Researcher: The site on this target, an HD domain-containing protein from Candidatus Taylorbacteria, mixes oily side chains with charged ones. A binder has to cover the former without leaving the latter cut off from water and unpaired. Our starting point is an 87-residue helical minibinder.

Target sequence: MKTKKNNARGELDPFKVVMMCLTHDIGETRSGDQNWIHRRYVFVDEETISKDQFTDPLRGLRKFVAEFNQRKSPEAVATKDTNALDQLIAQKEYAHAGNREAAIWLEGKRVKIKYKKVAELKTETAKKIGIAIYDRGVSEWWKDIWTSEPRKKPRA

Starting binder: GFFGNYSSPRAQAMRFLIEPLMGDDEDDEDVQDLAEVVVEHQGRRRRPTIRSIIDTLRRLKRDLRRYFTRDQLEEIDELIEALEERL

Here is the predicted structure of the unmutated complex.
């Protein structure tokens, strides 16, 4: 019997999210940073890297790297979205400062694609944030999605 | 520093992504602290060091312990000890 995936709040394990954030790119100390051009020609054996880097007593860290790379669990999906949003913010900042390559990365070169990088985001919250980053200045996109402000609003 | 040290646009993005997934916990400082840990380890060009990993694990145990089970806190302790032996 298949279990339907639920995106219910409170089901994520924050320990897994943080451990995946901490460990997912440590392998780049062995392989080097592989950008999208490199990945067209270069295969990285991440399993062997993980085995080499995470020996006892750190062997248990291999599972976080494997979970992140599989991209199936809600924790791995959320962690990937955090990484994608961080890159989106950085590229928006570079483009705002005049970097033409960042502008191309964001919208394309010949054919402009609105919200190009939002398509890579999986969670609804990340997509909403991504759209705001595109439509607003980096320092402004978050103003409309405060979660702590309602507790401080006065009541009549 | 005194200016903008923990309310960066990146930390706010991560807070808004993480907060709905953490349930009904309304302690804003804890959600913000967790978001900042995520941001610290999501940057491009981040260079992992044994020291930086230890510092992150200590921060998790000190500031964010209520998000973790007893077994996870023990795992953090074991990892810190193992990493300190490699310094």

Modeller: However plausible they look, the structures and binding effects here are all predictions, not measurements. Every substitution is in the binder, and each mutant is compared with its parent, the best design up to that point.

Researcher: Is the Q72G mutant expected to keep, gain or lose binding?

Modeller: It is predicted to lose a great deal. In the parent, Q72 on helix 4 hydrogen-bonds to target D13 and rests against target F15. Glycine has no side chain for either job and tends to loosen helices, so both effects may contribute. The mutant cannot be placed reliably on the target, and Q72 stays.

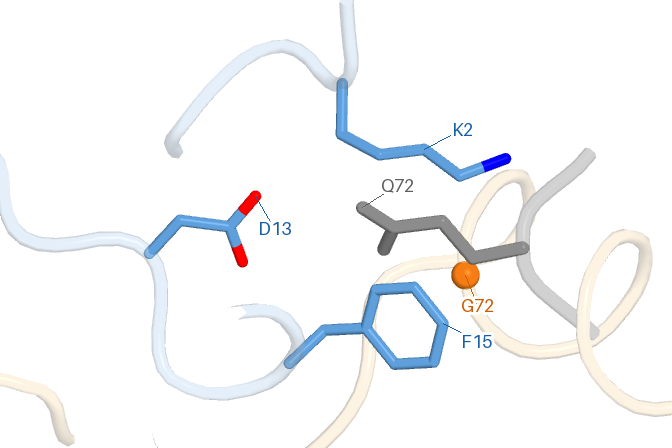
Q72G near target K2, D13 and F15, with the old side chain in gray, the new residue in orange and the target's residues in blue. In every panel, a dashed line is a polar contact in that particular model; the discussion ignores those that don't recur across predictions.

Researcher: Does Q12L/Q72I/A82I favour binding or disfavour it?

Modeller: It strongly disfavours predicted binding. The parent's Q12, on helix 1, meets target W142 and W146, while its A82, on helix 4, meets target P57 and L58. Isoleucine at 72 cannot supply glutamine's hydrogen bond to target D13. That is one suspect, but with three substitutions and no dependable model of the complex, none can be singled out.

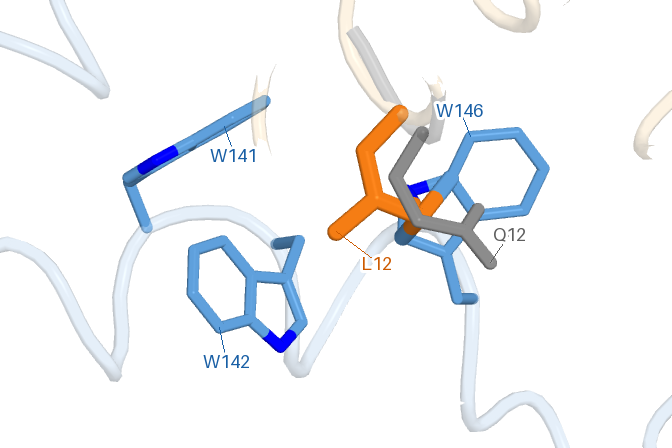
Q12L beside target W141, W142 and W146.

Researcher: Would Q72K bind less well than the parent?

Modeller: Yes, it is expected to bind less well, and its placement is uncertain. Lysine could in principle pair with target D13, yet it fails to replace glutamine. I infer that the amide's shape and hydrogen bonding suit this spot better than an opposite charge does.

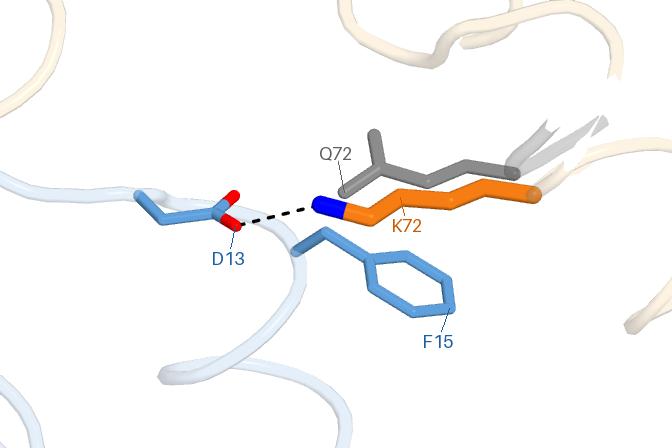
Q72K with target D13 and F15.

Researcher: What is your verdict on L79K: a help, a hindrance or neither?

Modeller: A hindrance, by prediction. Binder L79, on helix 4, lies against target L61. The mutant has no trustworthy bound structure, but putting a charge where two leucines meet probably costs lysine its water without compensation. The starting design remains the parent.

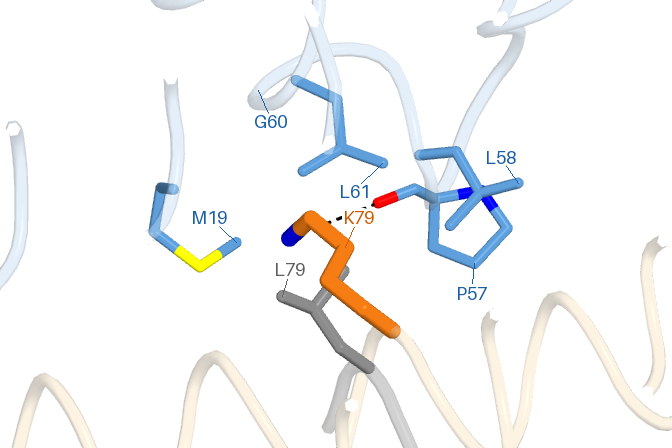
L79K among target M19, P57, L58, G60 and L61.

Researcher: Should R10K keep, gain or lose binding?

Modeller: It is predicted to keep it. On helix 1, binder R10 forms salt bridges with target D86 and E93 and leans on target I89. Lysine retains only the D86 bridge, and the binder shifts, gaining and losing contacts elsewhere. A positive charge near target D86 may be enough. With no advantage to the change, R10 stays.

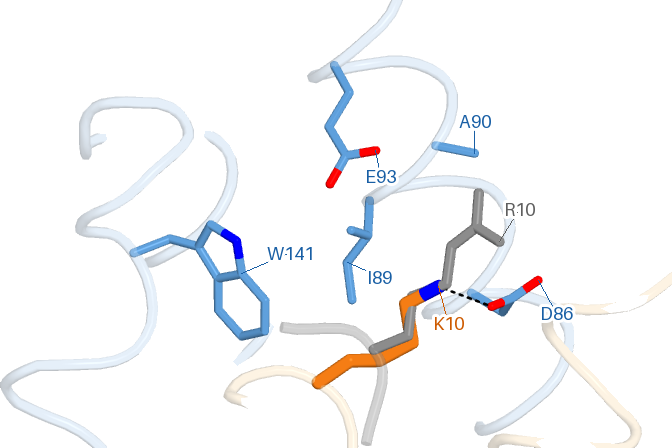
R10K with target D86, I89, A90, E93 and W141.

Researcher: Is Q42L favourable or unfavourable?

Modeller: Favourable for computed binding. Binder Q42, on helix 2, sits against target C21, T82 and N83, with a hydrogen bond to that threonine. Leucine gives up the bond but keeps the same neighbours. Perhaps the bond does not repay the cost of taking an amide out of water, whereas leucine is readily buried. Q42L is carried forward.

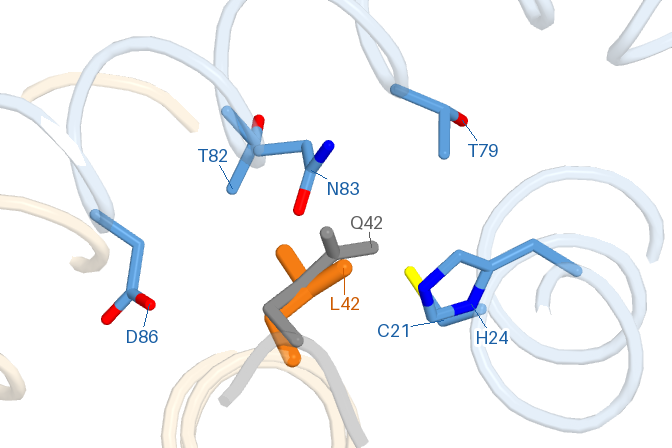
Q42L amid target C21, H24, T79, T82, N83 and D86.

Researcher: Would R45E/Q72P/E75K bind less well than this new parent?

Modeller: Yes, far less well in the prediction. The parent's R45, in a loop, has no lasting target contact. On helix 4, proline removes the glutamine that engages target D13 and F15, and may distort the backbone. E75K turns a salt bridge with target K63 into a possible repulsion. No reliable complex emerges and the blame cannot be divided, though losing Q72 again accompanies a setback.

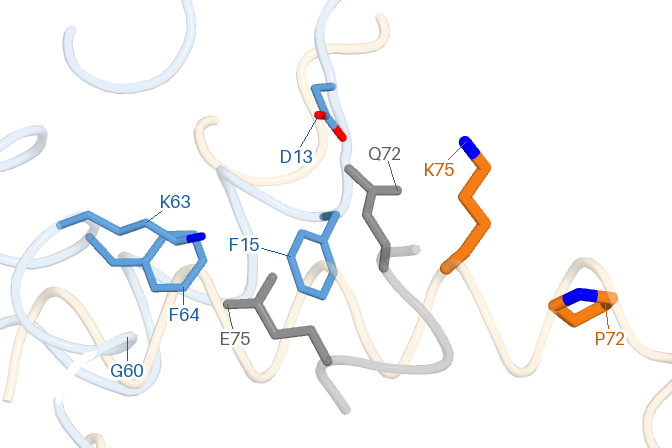
E75K and Q72P, with the mutant laid onto the earlier design's pose, near target D13, F15, G60, K63 and F64.

Researcher: Is L21P a help, a hindrance or neither?

Modeller: Neither, really, as modelled. Binder L21, at the end of helix 1, touches target L12 and shares a backbone hydrogen bond with it. Proline holds no consistent contact there. The binder shifts, and new contacts, including its L42 with target V18 and its L57 with target L22, may offset the losses. The parent is unchanged.

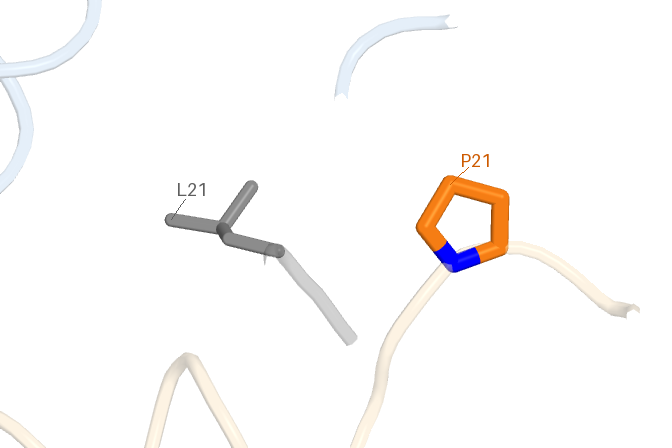
L21P, with the old binder laid onto the new pose and no target residue near enough to draw.

Researcher: Do you expect E75I to keep, gain or lose binding?

Modeller: I expect it to keep it. Isoleucine preserves this helix 4 position's contact with target F15 but gives up the salt bridge to target K63. That suggests the bridge is dispensable, or that a more oily contact makes up for it. E75 is retained.

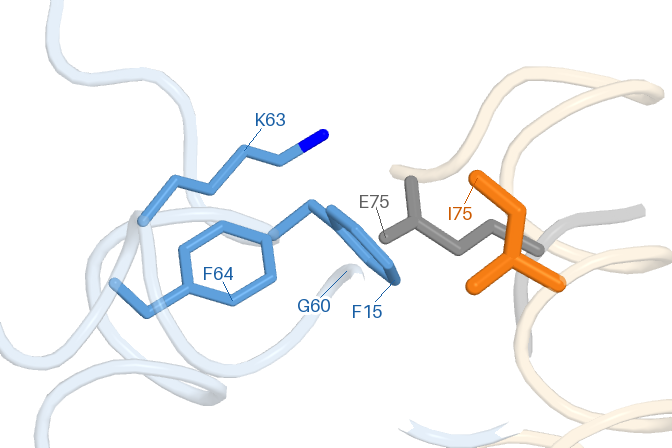
E75I beside target F15, G60, K63 and F64.

Researcher: Does M14A work for binding or against it?

Modeller: For it, the predictions say. Binder M14, on helix 1, presses against target T82, L85 and D86, whereas alanine only grazes the threonine. Elsewhere, binder R10 now nestles against target D86, binder L42 reaches target T79, and binder R44 hydrogen-bonds to the backbone of target L22. Removing bulk may let the surrounding interface settle. M14A joins Q42L in the parent.

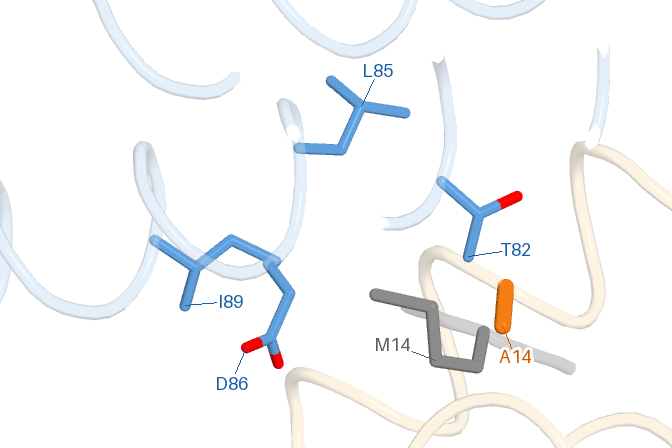
M14A facing target T82, L85, D86 and I89.

Researcher: Would Y67L bind less well than that parent?

Modeller: No, it is predicted to bind better. Binder Y67, on helix 3, only skims target P14, while leucine sits snugly against it. Its smaller, branched side chain may fit the nonpolar proline ring more easily. Binder F68 also gains target V18, binder Y6 gains target W146, and target L22 exchanges binder H41 for I53. Y67L is kept.

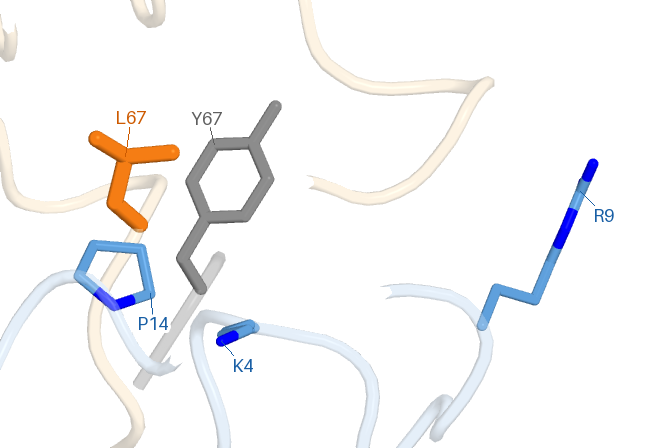
Y67L near target K4, R9 and P14.

Researcher: How do you judge L21M: help, hindrance or neither?

Modeller: Neither, as computed. Methionine keeps leucine's backbone hydrogen bonds to target E11 and L12, still touches the latter, and extends to target P74 and A78. Meanwhile, contacts with target W146 and T79 disappear elsewhere, which may cancel any benefit of the longer reach. The parent stands.

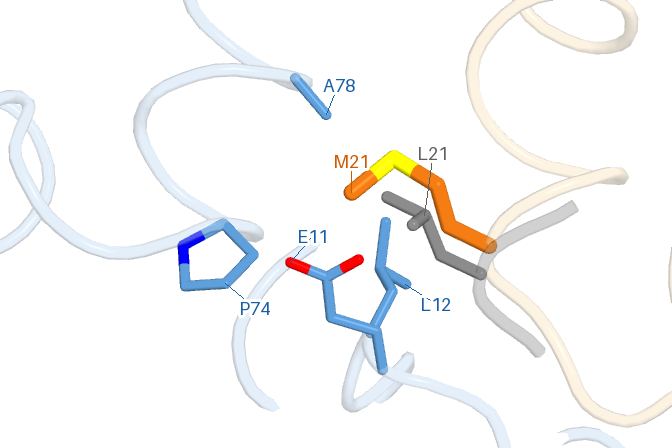
L21M with target E11, L12, P74 and A78.

Researcher: Is R15K/L21M/H41I likely to keep, gain or lose binding?

Modeller: It is predicted to gain. On helix 1, neither arginine nor lysine at 15 holds on to the target, and M21 again reaches target P74 and A78. On helix 2, isoleucine at 41 meets target C21, as histidine does. Binder M22 also picks up target L12 and P14, although binder D25 comes near the like-charged target E11. Since L21M alone is neutral, the gain seems to need at least one of its companions, but the contacts do not show which. All three are carried forward.

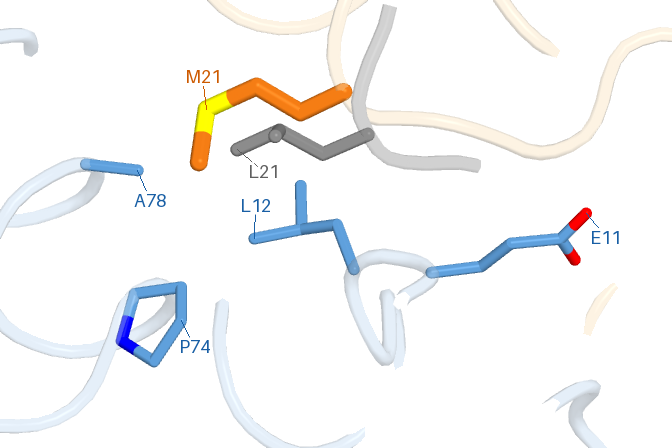
The L21M substitution of the triple mutant, near target E11, L12, P74 and A78.

Researcher: Does I53F favour binding or disfavour it?

Modeller: Neither, it seems from the prediction. Binder I53, on helix 3, touches target L22, and phenylalanine adds target I26 and L61. The ring suits those oily neighbours, and the contacts do not explain why covering more of them brings no gain. I53 stays.

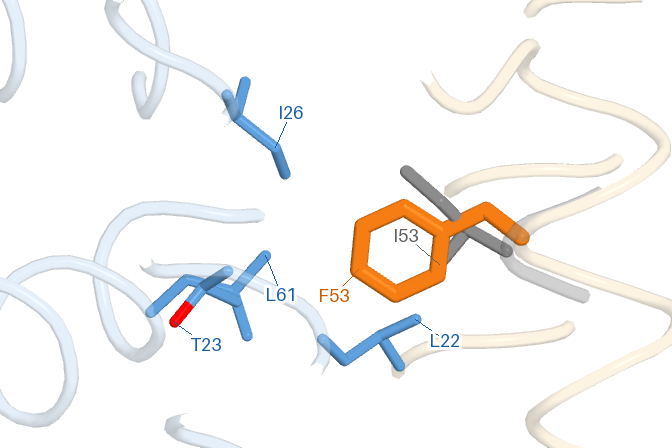
I53F among target L22, T23, I26 and L61.

Researcher: Would T69Q weaken binding relative to the parent?

Modeller: No, modelled binding is about the same. Binder T69, in a loop, brushes target K4, K5 and N6, and glutamine makes similarly faint contact with target T3 and K4. Elsewhere, polar contacts are both made and broken. Neither side chain seems to grip this end of the target chain, and the substitution is dropped.

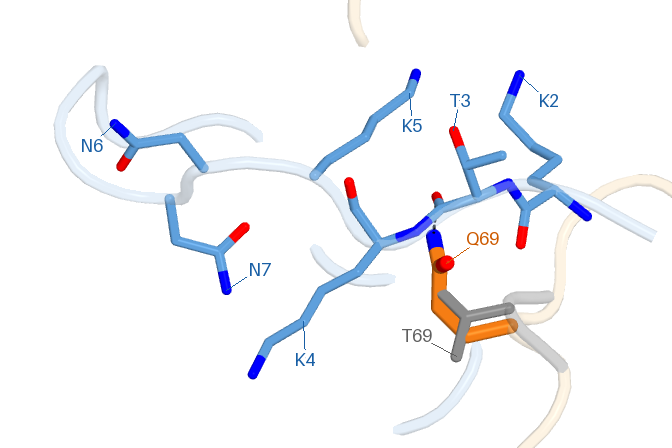
T69Q alongside target K2, T3, K4, K5, N6 and N7.

Researcher: Does E26V help, hinder or do neither?

Modeller: Neither, by prediction. Binder E26, also in a loop, forms a salt bridge with target K4, while valine finds no regular partner. Binder D33 gains a bridge to target R151, so either the exchange is even or these pairings count for little. The parent keeps E26.

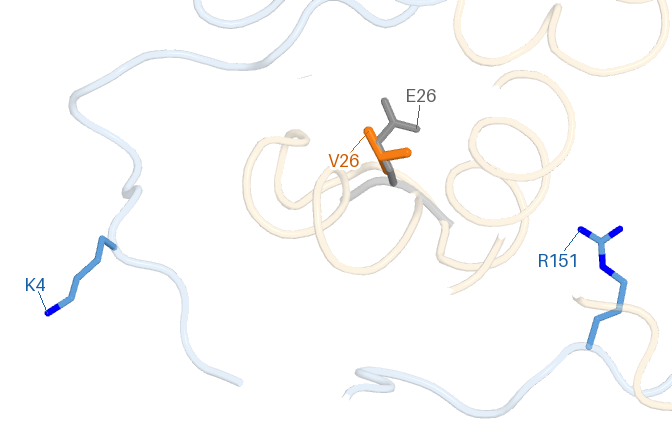
E26V with target K4 and R151.

Researcher: Is L64N expected to keep, gain or lose binding?

Modeller: It is expected to keep it. Binder L64, on helix 3, only just reaches target V18, and asparagine makes no persistent contact, so there is probably little to lose. Other contacts come and go without a net effect, and L64 remains.

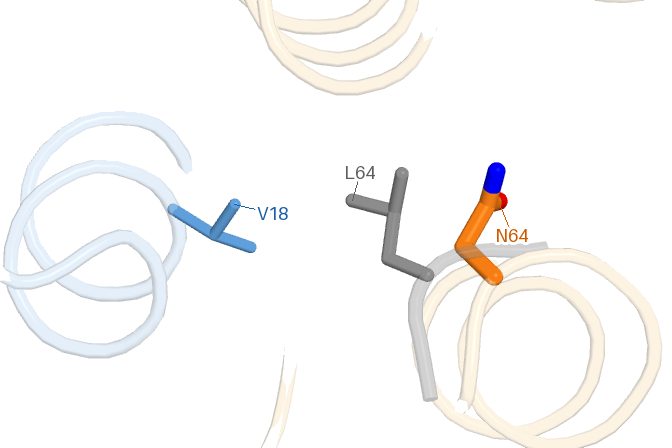
L64N near target V18.

Researcher: Which design comes out best overall?

Modeller: The one carrying M14A/R15K/L21M/H41I/Q42L/Y67L. It is predicted to bind far better than the starting design, and its interface is modelled with confidence.

Its sequence: GFFGNYSSPRAQAAKFLIEPMMGDDEDDEDVQDLAEVVVEILGRRRRPTIRSIIDTLRRLKRDLRRLFTRDQLEEIDELIEALEERL

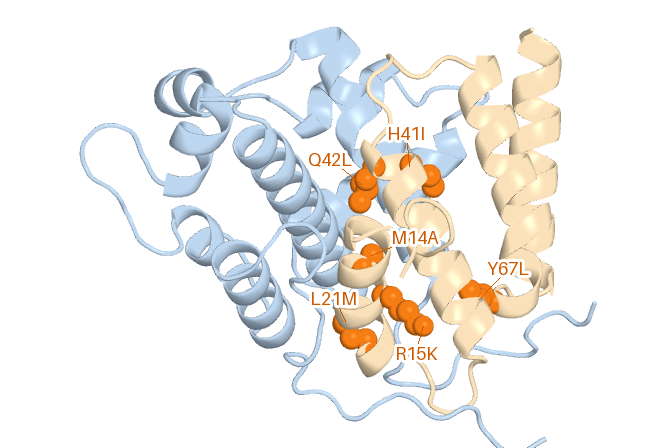
The whole final complex, with the target pale blue, the binder pale orange and the side chains that differ from the start as orange spheres.

Researcher: What does this target want from a binder, then?

Modeller: The predictions favour a broad, well-fitted nonpolar face with a few polar anchors. They prefer leucine at binder 42, against target C21, T82 and N83, and leucine at binder 67, against target P14. At binder 14, small alanine does better than methionine. K15, M21 and I41 are supported only as a group.

On helix 4, they favour glutamine at 72 for target D13 and F15, since every mutant lacking it fares worse, and leucine over lysine at 79 for target L61. Either arginine or lysine at binder 10 serves target D86. The modelled interface also rests on binder F16 against target I129, L17 against target T125 and A126, L57 against target M19 and L22, and I76 against target F15, although no mutant tests those positions.

The predictions argue against replacing binder Q72 or putting a positive charge at 79. They also warn against judging by contacts alone: the salt bridges from binder E26 and E75 can each go with little computed effect, and a larger side chain at 21 or 53 reaches more of the target without, by itself, improving predicted binding.